Designing an antibody against a poplar cullin-like protein

A tyrosine on one of the target's helices is the most distinctive residue of this site, contacted by both chains of the starting antibody Fv. The target is cullin-like protein 2 isoform X1 from Populus euphratica, possibly a single domain of it. All structures and binding changes here come from computation, and none has been checked by experiment.

Target sequence: MIVMINREREGEQIDQALVKSILAINAENGVGSLKQHKQNLEEAILKDTAAFYSEKASYWMQKKSYNEYMLVVSQCLTHEKDTVSTYLQAKNQKKLLEQVVEQELLNAHANELERKKQVDEFPLADHKQVS

Starting Fv: VH: QVQLQQPGAELVMPGASVKLSCKASGYTSPLIYNHWVKQRPGEGLEWIGEILPLIDDINDNQKFKGKATLTVDKSSSTAYMQLSSLTSEDSAVYYCARSPLLSSFGGTLLYWGQGTSVTVSS VL: DIQMTQSPSSLSASLGGKVTITCKASQDSRKYYAWYQHKPGKGPRLLIHYLNTLAPGIPSRFSGSGSGRDYSFSISNLEPVDIATYYCLQDYPDPTFGAGTKLELK

Predicted complex (target, then binder):
Amino acid sequence: MIVMINREREGEQIDQALVKSILAINAENGVGSLKQHKQNLEEAILKDTAAFYSEKASYWMQKKSYNEYMLVVSQCLTHEKDTVSTYLQAKNQKKLLEQVVEQELLNAHANELERKKQVDEFPLADHKQVS
Amino acid sequence: QVQLQQPGAELVMPGASVKLSCKASGYTSPLIYNHWVKQRPGEGLEWIGEILPLIDDINDNQKFKGKATLTVDKSSSTAYMQLSSLTSEDSAVYYCARSPLLSSFGGTLLYWGQGTSVTVSS
Amino acid sequence: DIQMTQSPSSLSASLGGKVTITCKASQDSRKYYAWYQHKPGKGPRLLIHYLNTLAPGIPSRFSGSGSGRDYSFSISNLEPVDIATYYCLQDYPDPTFGAGTKLELK
Repeated sequence: MIVMINREREGEQIDQALVKSILAINAENGVGSLKQHKQNLEEAILKDTAAFYSEKASYWMQKKSYNEYMLVVSQCLTHEKDTVSTYLQAKNQKKLLEQVVEQELLNAHANELERKKQVDEFPLADHKQVS
Repeated sequence: QVQLQQPGAELVMPGASVKLSCKASGYTSPLIYNHWVKQRPGEGLEWIGEILPLIDDINDNQKFKGKATLTVDKSSSTAYMQLSSLTSEDSAVYYCARSPLLSSFGGTLLYWGQGTSVTVSS
Repeated sequence: DIQMTQSPSSLSASLGGKVTITCKASQDSRKYYAWYQHKPGKGPRLLIHYLNTLAPGIPSRFSGSGSGRDYSFSISNLEPVDIATYYCLQDYPDPTFGAGTKLELK
């Protein structure tokens, strides 16, 4: 299930109905340990989301300009809101999903992003020519 | 569904310039990188650079600065690479390639043209 | 500048056999490695990305592995269609290809 969600984040088409059914499997039966298993699955998705975007941030920070990176962040947030968020049942888990993505892509890199913004907005002519 | 069309061959004189084209058909998007790759006869592949049309952002391999100039005509969905001051070392097959903005790790060159063979004759 | 040292430069193998091609990176590019197949008159084709993930539509007889700076690519159950040149790639931060391995069937 988590592997499917991550492949979808990378642009692969997946069986979304299967993902939703796995996460919904105990809603009709939901008492005791089954309810705890569903909460554990949603918490595992959030933990994996943090790991996924932490790795992506490391990769993209080295490859992309400020404007490219901010475009990527916008696309990732849209994808999580419109797609992965729909796999989660609890409203607080949907909110945490968005916060995790923002933390890993933006807040964790605030100082480096400010430095990249300065380079893009006010480039020196000689640094474009590789000094 | 992305198909990249390149001319088959170009014959050019030393010291001249040539402008290579790469036309995408089917889906076109400003959220897709356009790359160029060089292969000299009997040699391997060498990445030249990339351009992201939405923001006209270019990332060049340092080796090709001053040699290759990357542009895109968004209205025709055509990427261009101009090679200047041609020498025999520029005789090669030149491929265009594309990758999505959110491409998978370590697989940025996803869609490829069949290449243009450039021959610099004396 | 990151360099990719690919070995061997050429190899011959029997139909139905297995081959392994290696690349060594001059720096650790983590898991940001790919393998490409290139046939004359065609553009390269992505086989493996992110060290060991099969590209869409690529059969499981292709595989990748590695750690640190040492990477391997294997083809099992070799078929006549596998006659090609194979390239490793790292792209952290910018793409660098290996020199290639020309595969021939005996």

Heavy-chain residues carry the prefix H:, light-chain residues L:, and target residues no prefix. Numbering is sequential along each chain. Each design is made from, and compared with, the best so far, called the parent.

Design 1. What does H:L54D/H:F105Y/H:G106W do? H:Leu54 in CDR-H2 packs against Leu71, while in CDR-H3, H:Phe105 lies against Glu55, Lys56 and Tyr59 and H:Gly106 grazes Tyr59. Result: Predicted binding is weaker, and the parent stays. No reliable pose emerges. A charge beside Leu71 or added bulk near Tyr59 could be responsible, but the mutations cannot be judged separately.

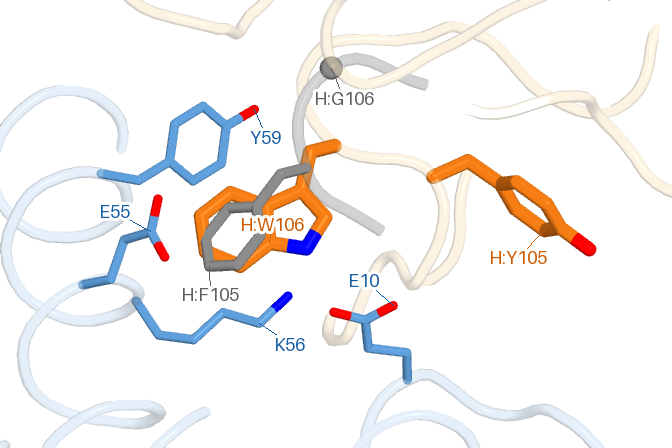
H:G106W and H:F105Y near Glu10, Glu55, Lys56 and Tyr59, with old side chains gray, new ones orange and target residues blue. Here and below, any dashes link polar atoms that lie close in one sampled model; some don't hold up in repeat predictions, and the text doesn't count them.

Design 2. H:Leu31 in CDR-H1 rests on Leu71. How does the larger, aromatic side chain of H:L31F fare? Result: Predicted binding is about the same, so the leucine stays. The ring keeps Leu71 and reaches Gln75, which H:Leu102 now touches too, but L:Asp91 loses its backbone hydrogen bond to Lys63. The gains and the loss may cancel.

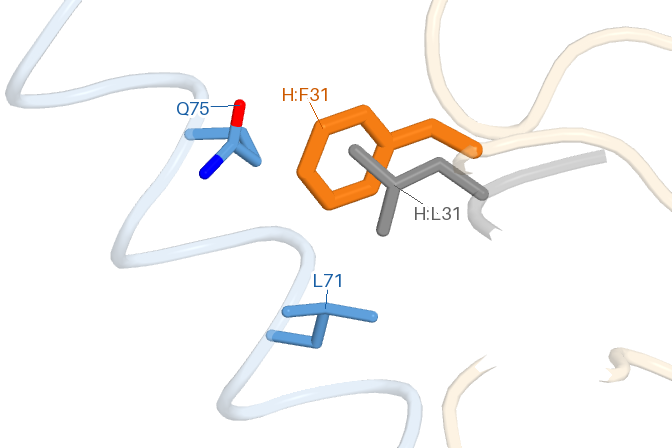
H:L31F with Leu71 and Gln75.

Design 3. H:Ile55 in CDR-H2 packs against Asn67 and Glu68. What follows from H:I55N, which offers these polar residues an amide? Result: The mutation is dropped, as predicted binding is much weaker. The complex has no dependable pose. Polar target residues also present carbon surfaces, and a hydrophobic side chain probably covers these better than asparagine does.

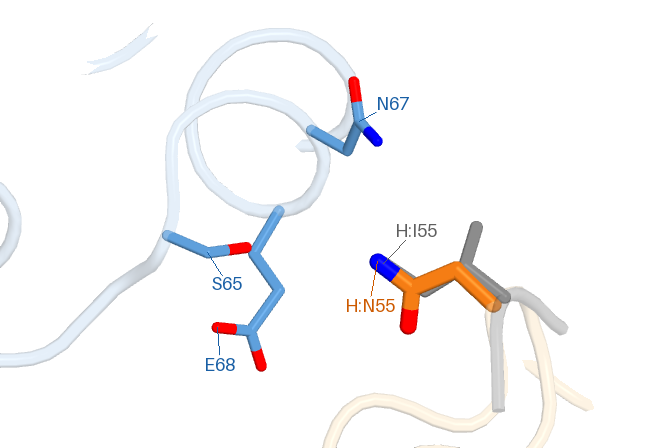
H:I55N laid onto the parent's pose, with Ser65, Asn67 and Glu68.

Design 4. H:Ser103 in CDR-H3 only brushes Lys56. What is the effect of H:S103V? Result: Weaker binding is predicted, and serine is retained. No trustworthy pose is found, and so light a contact does not explain the loss. Valine's branched side chain may disturb the shape of the loop.

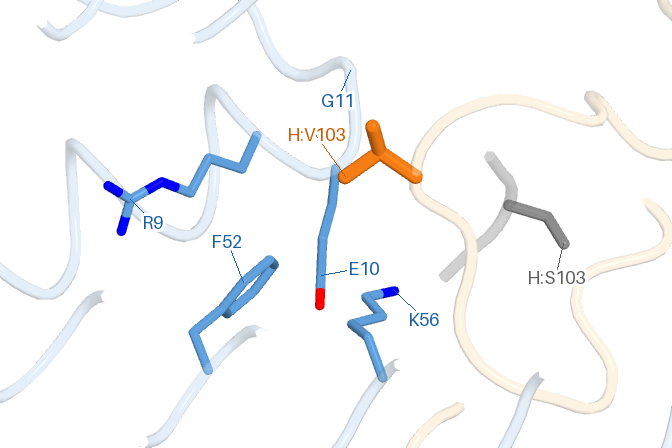
H:S103V laid onto the parent's pose, with Arg9, Glu10, Gly11, Phe52 and Lys56.

Design 5. H:I55L replaces the isoleucine lying against Asn67 and Glu68 with its isomer. Does the position of the branch matter? Result: Predicted binding is stronger, and this design becomes the parent. H:Leu55 keeps both contacts and also reaches Leu71, while H:Leu102 gains packing against Gln75. Branching farther from the backbone seems to extend the hydrophobic cover around Leu71.

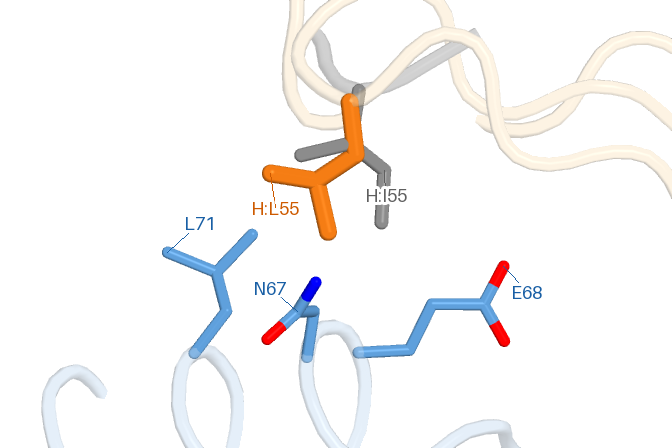
H:I55L with Asn67, Glu68 and Leu71.

Design 6. In this parent, H:Tyr33 of CDR-H1 hydrogen-bonds to Lys64 and packs against Glu68. What happens with H:Y33I? Result: The prediction is for much weaker binding, so tyrosine stays. Isoleucine scarcely reaches Lys64. H:Leu31 also loses Leu71, H:Leu102 loses Trp60, and H:Leu101 gives up its backbone hydrogen bond to Lys64. The tyrosine's reach and hydroxyl probably help seat the neighboring loops.

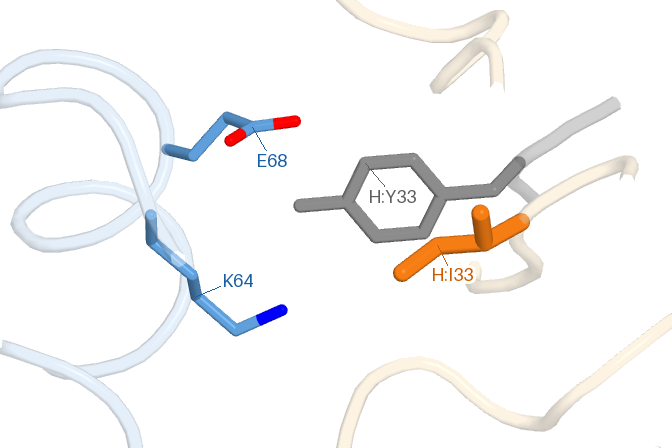
H:Y33I with Lys64 and Glu68.

Design 7. H:Asp57 in CDR-H2 hydrogen-bonds to Ser65 and packs against Glu68, close to its like charge. How does H:D57H compare? Result: With stronger predicted binding, it takes over as the parent. Histidine still packs against Glu68 and now hydrogen-bonds to it, although the Ser65 bond and a contact between H:Leu52 and Glu68 are lost. Replacing a repelling carboxylate with a hydrogen-bond donor likely outweighs those losses.

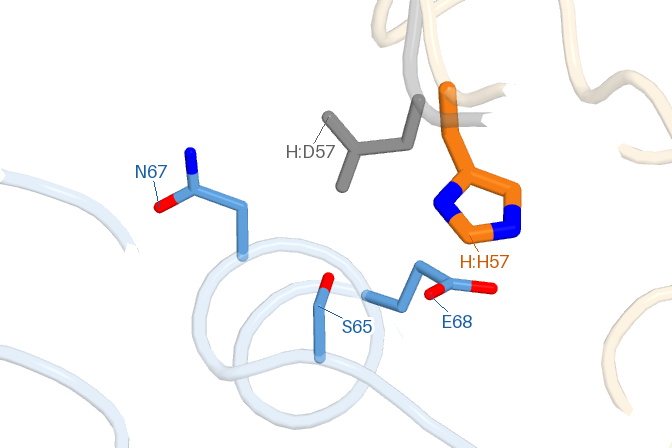
H:D57H with Ser65, Asn67 and Glu68.

Design 8. What comes of H:Y33R/H:L55R/H:F105W? H:Tyr33 now hydrogen-bonds to both Lys64 and Glu68, H:Leu55 covers Asn67, Glu68 and Leu71, and H:Phe105 contacts Glu55, Lys56 and Tyr59. Result: Predicted binding is far weaker, and none of the mutations is kept. The pose cannot be modelled with confidence. Arginines might complement Glu68, but here they replace a ring and a leucine that appear to fit well. The separate cost of each mutation, including the tryptophan, is unknown.

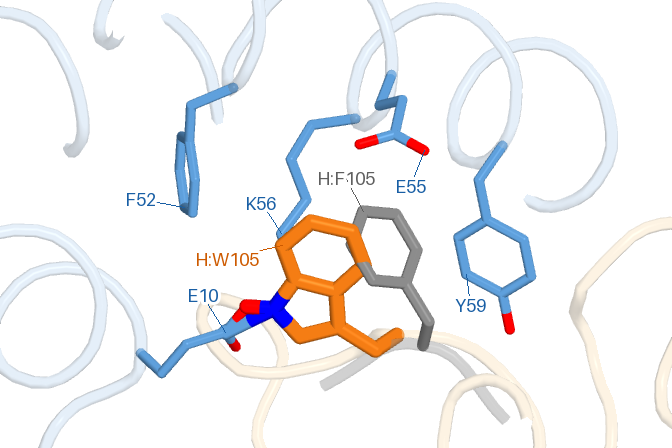
H:F105W with Glu10, Phe52, Glu55, Lys56 and Tyr59.

Design 9. H:Gly107 in CDR-H3 makes only glancing contact with Tyr59. What does H:G107D change? Result: The parent stands, because predicted binding is weaker. The aspartate finds no lasting partner on the target. Backbone hydrogen bonds from H:Ser103 to Lys56 and from H:Gly106 to Tyr59 disappear, as does the packing of L:Asp91 against Tyr59. The loop may need glycine's small size or flexibility here.

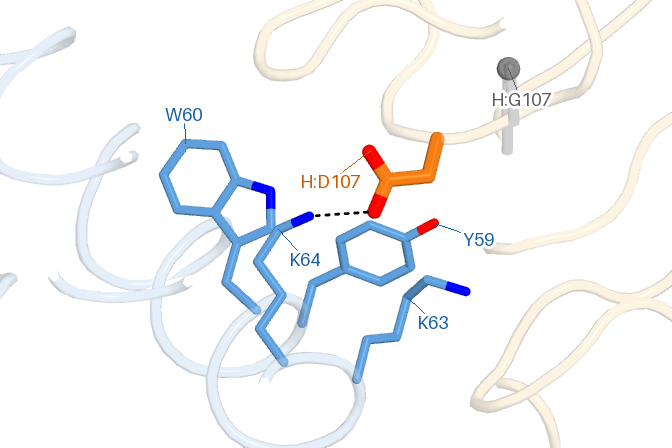
H:G107D with Tyr59, Trp60, Lys63 and Lys64, the parent laid onto the new pose.

Design 10. L:Tyr92 in CDR-L3 hydrogen-bonds to the backbone of Ser58 and packs against Tyr59 and Gln62. Where does L:Y92Q leave the design? Result: Predicted binding is essentially unchanged, and the parent is kept. Glutamine packs against Tyr59 and Lys63 without the Ser58 bond, and L:Pro93 loses contact with Gln62. Neither the ring nor its hydrogen bond appears essential.

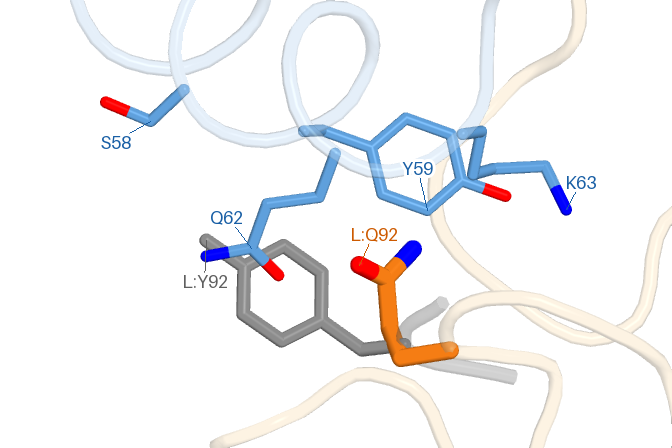
L:Y92Q with Ser58, Tyr59, Gln62 and Lys63.

Design 11. How does H:F105L/L:T53R/L:Y92Q fare? H:Phe105 lies against Glu55, Lys56 and Tyr59, L:Thr53 in CDR-L2 has no persistent target contact, and L:Tyr92 meets Ser58, Tyr59 and Gln62. Result: Binding is predicted to be stronger, and all three mutations pass into the new parent. L:Arg53 forms a salt bridge with Glu10, despite the like charge of Arg7 nearby. H:Leu105 packs against Glu10, and L:Gln92 against Tyr59 and Gln62. CDR-H3 also changes partners: H:Ser104 trades its Glu10 hydrogen bond for packing and a backbone bond to Lys56, H:Ser103 moves its backbone bond from Lys56 to Trp60, and H:Leu102 leaves Trp60. Since L:Y92Q alone made little difference, the gain probably involves the other two mutations, though neither is tested alone.

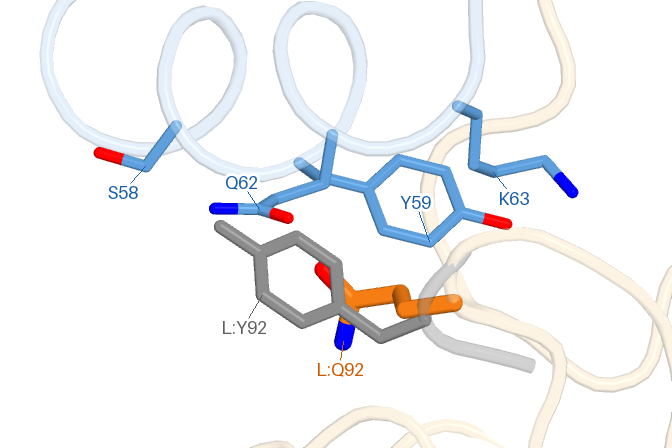
L:Y92Q with the target's Ser58, Tyr59, Gln62 and Lys63.

Design 12. H:Tyr33 hydrogen-bonds to Lys64 and Glu68 and packs against the latter. What is the outcome of H:Y33P? Result: Much weaker predicted binding rules the mutation out. No convincing pose is obtained. Like isoleucine, proline lacks the aromatic ring and hydroxyl that seem to bridge these target residues, and it may also strain the backbone.

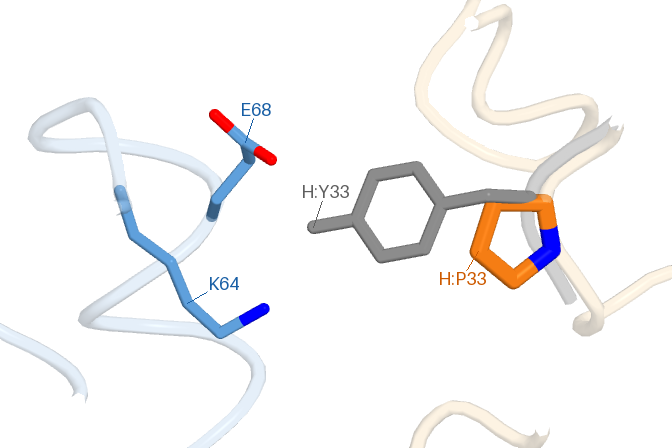
H:Y33P laid onto the parent's pose, with Lys64 and Glu68.

Design 13. H:Leu101 in CDR-H3 packs against Leu71 and Val72, and its backbone hydrogen-bonds to Lys64. What happens when H:L101E brings an acid near that lysine? Result: Predicted binding is far weaker, and leucine remains. The glutamate does form a salt bridge with Lys64 and a hydrogen bond with Trp60, but the pose shifts. H:Tyr33 loses Glu68 and H:Leu31 slides from Leu71 to Val72, while H:Thr28 meets Gln13 and H:Leu54 meets Gln75. The new contacts apparently cannot repay the loss of hydrophobic packing and the original fit.

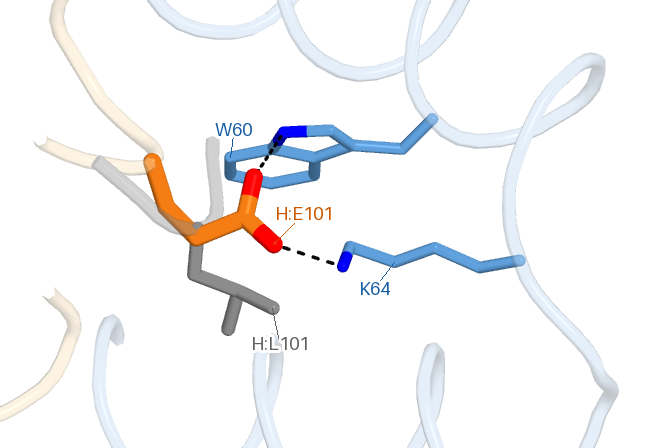
H:L101E with Trp60 and Lys64, the parent laid onto the new pose.

Design 14. H:Gly106 makes only faint contact with Tyr59. What does adding a side chain through H:G106Q do? Result: Here predicted binding is weaker, leaving the parent in place. The new residue's backbone hydrogen-bonds to Tyr59, but the antibody moves, and H:Leu101, H:Ser103 and H:Ser104 lose their backbone bonds to Lys64, Trp60 and Lys56, respectively. There may be little room for a side chain here, which would also fit the tryptophan in design 1.

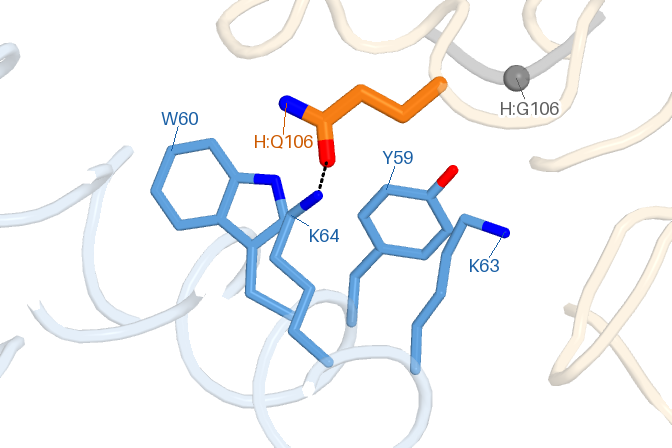
H:G106Q with Tyr59, Trp60, Lys63 and Lys64, the parent laid onto the new pose.

The best overall is design 11, which carries H:I55L/H:D57H/H:F105L/L:T53R/L:Y92Q. Its predicted binding is much stronger than that of the starting Fv, and its interface is modelled with confidence.

Final Fv: VH: QVQLQQPGAELVMPGASVKLSCKASGYTSPLIYNHWVKQRPGEGLEWIGEILPLLDHINDNQKFKGKATLTVDKSSSTAYMQLSSLTSEDSAVYYCARSPLLSSLGGTLLYWGQGTSVTVSS VL: DIQMTQSPSSLSASLGGKVTITCKASQDSRKYYAWYQHKPGKGPRLLIHYLNRLAPGIPSRFSGSGSGRDYSFSISNLEPVDIATYYCLQDQPDPTFGAGTKLELK

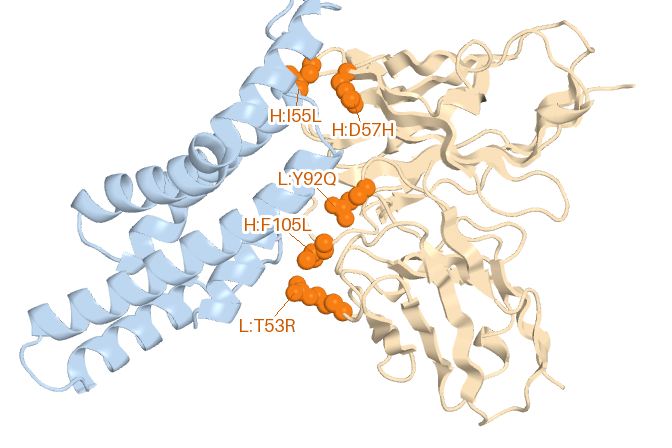
The whole final complex, with the target pale blue, the binder pale orange and side chains that differ from the start as orange spheres.

What does this target want from a binder? The predictions favor hydrophobic cover over Leu71 and Val72, supplied by leucines at H:31, H:54, H:55, H:101 and H:102, with phenylalanine tolerated at H:31. Around Lys64 and Glu68 they favor side chains that both pack and hydrogen-bond: tyrosine at H:33, and histidine over aspartate at H:57. Near Glu10 they favor arginine at L:53 with leucine at H:105, supported only in combination. L:Tyr32 and L:Asp91 hold Tyr59 in the model, with L:Asp91 also pairing with Lys63, though neither is varied; L:92 accepts tyrosine or glutamine.

The predictions also favor keeping H:Ser103, H:Gly106 and H:Gly107, probably so that the CDR-H3 backbone can lie close to the target. They argue against replacing H:Tyr33, putting asparagine at H:55, or trading the hydrophobic packing of H:Leu101 for a salt bridge.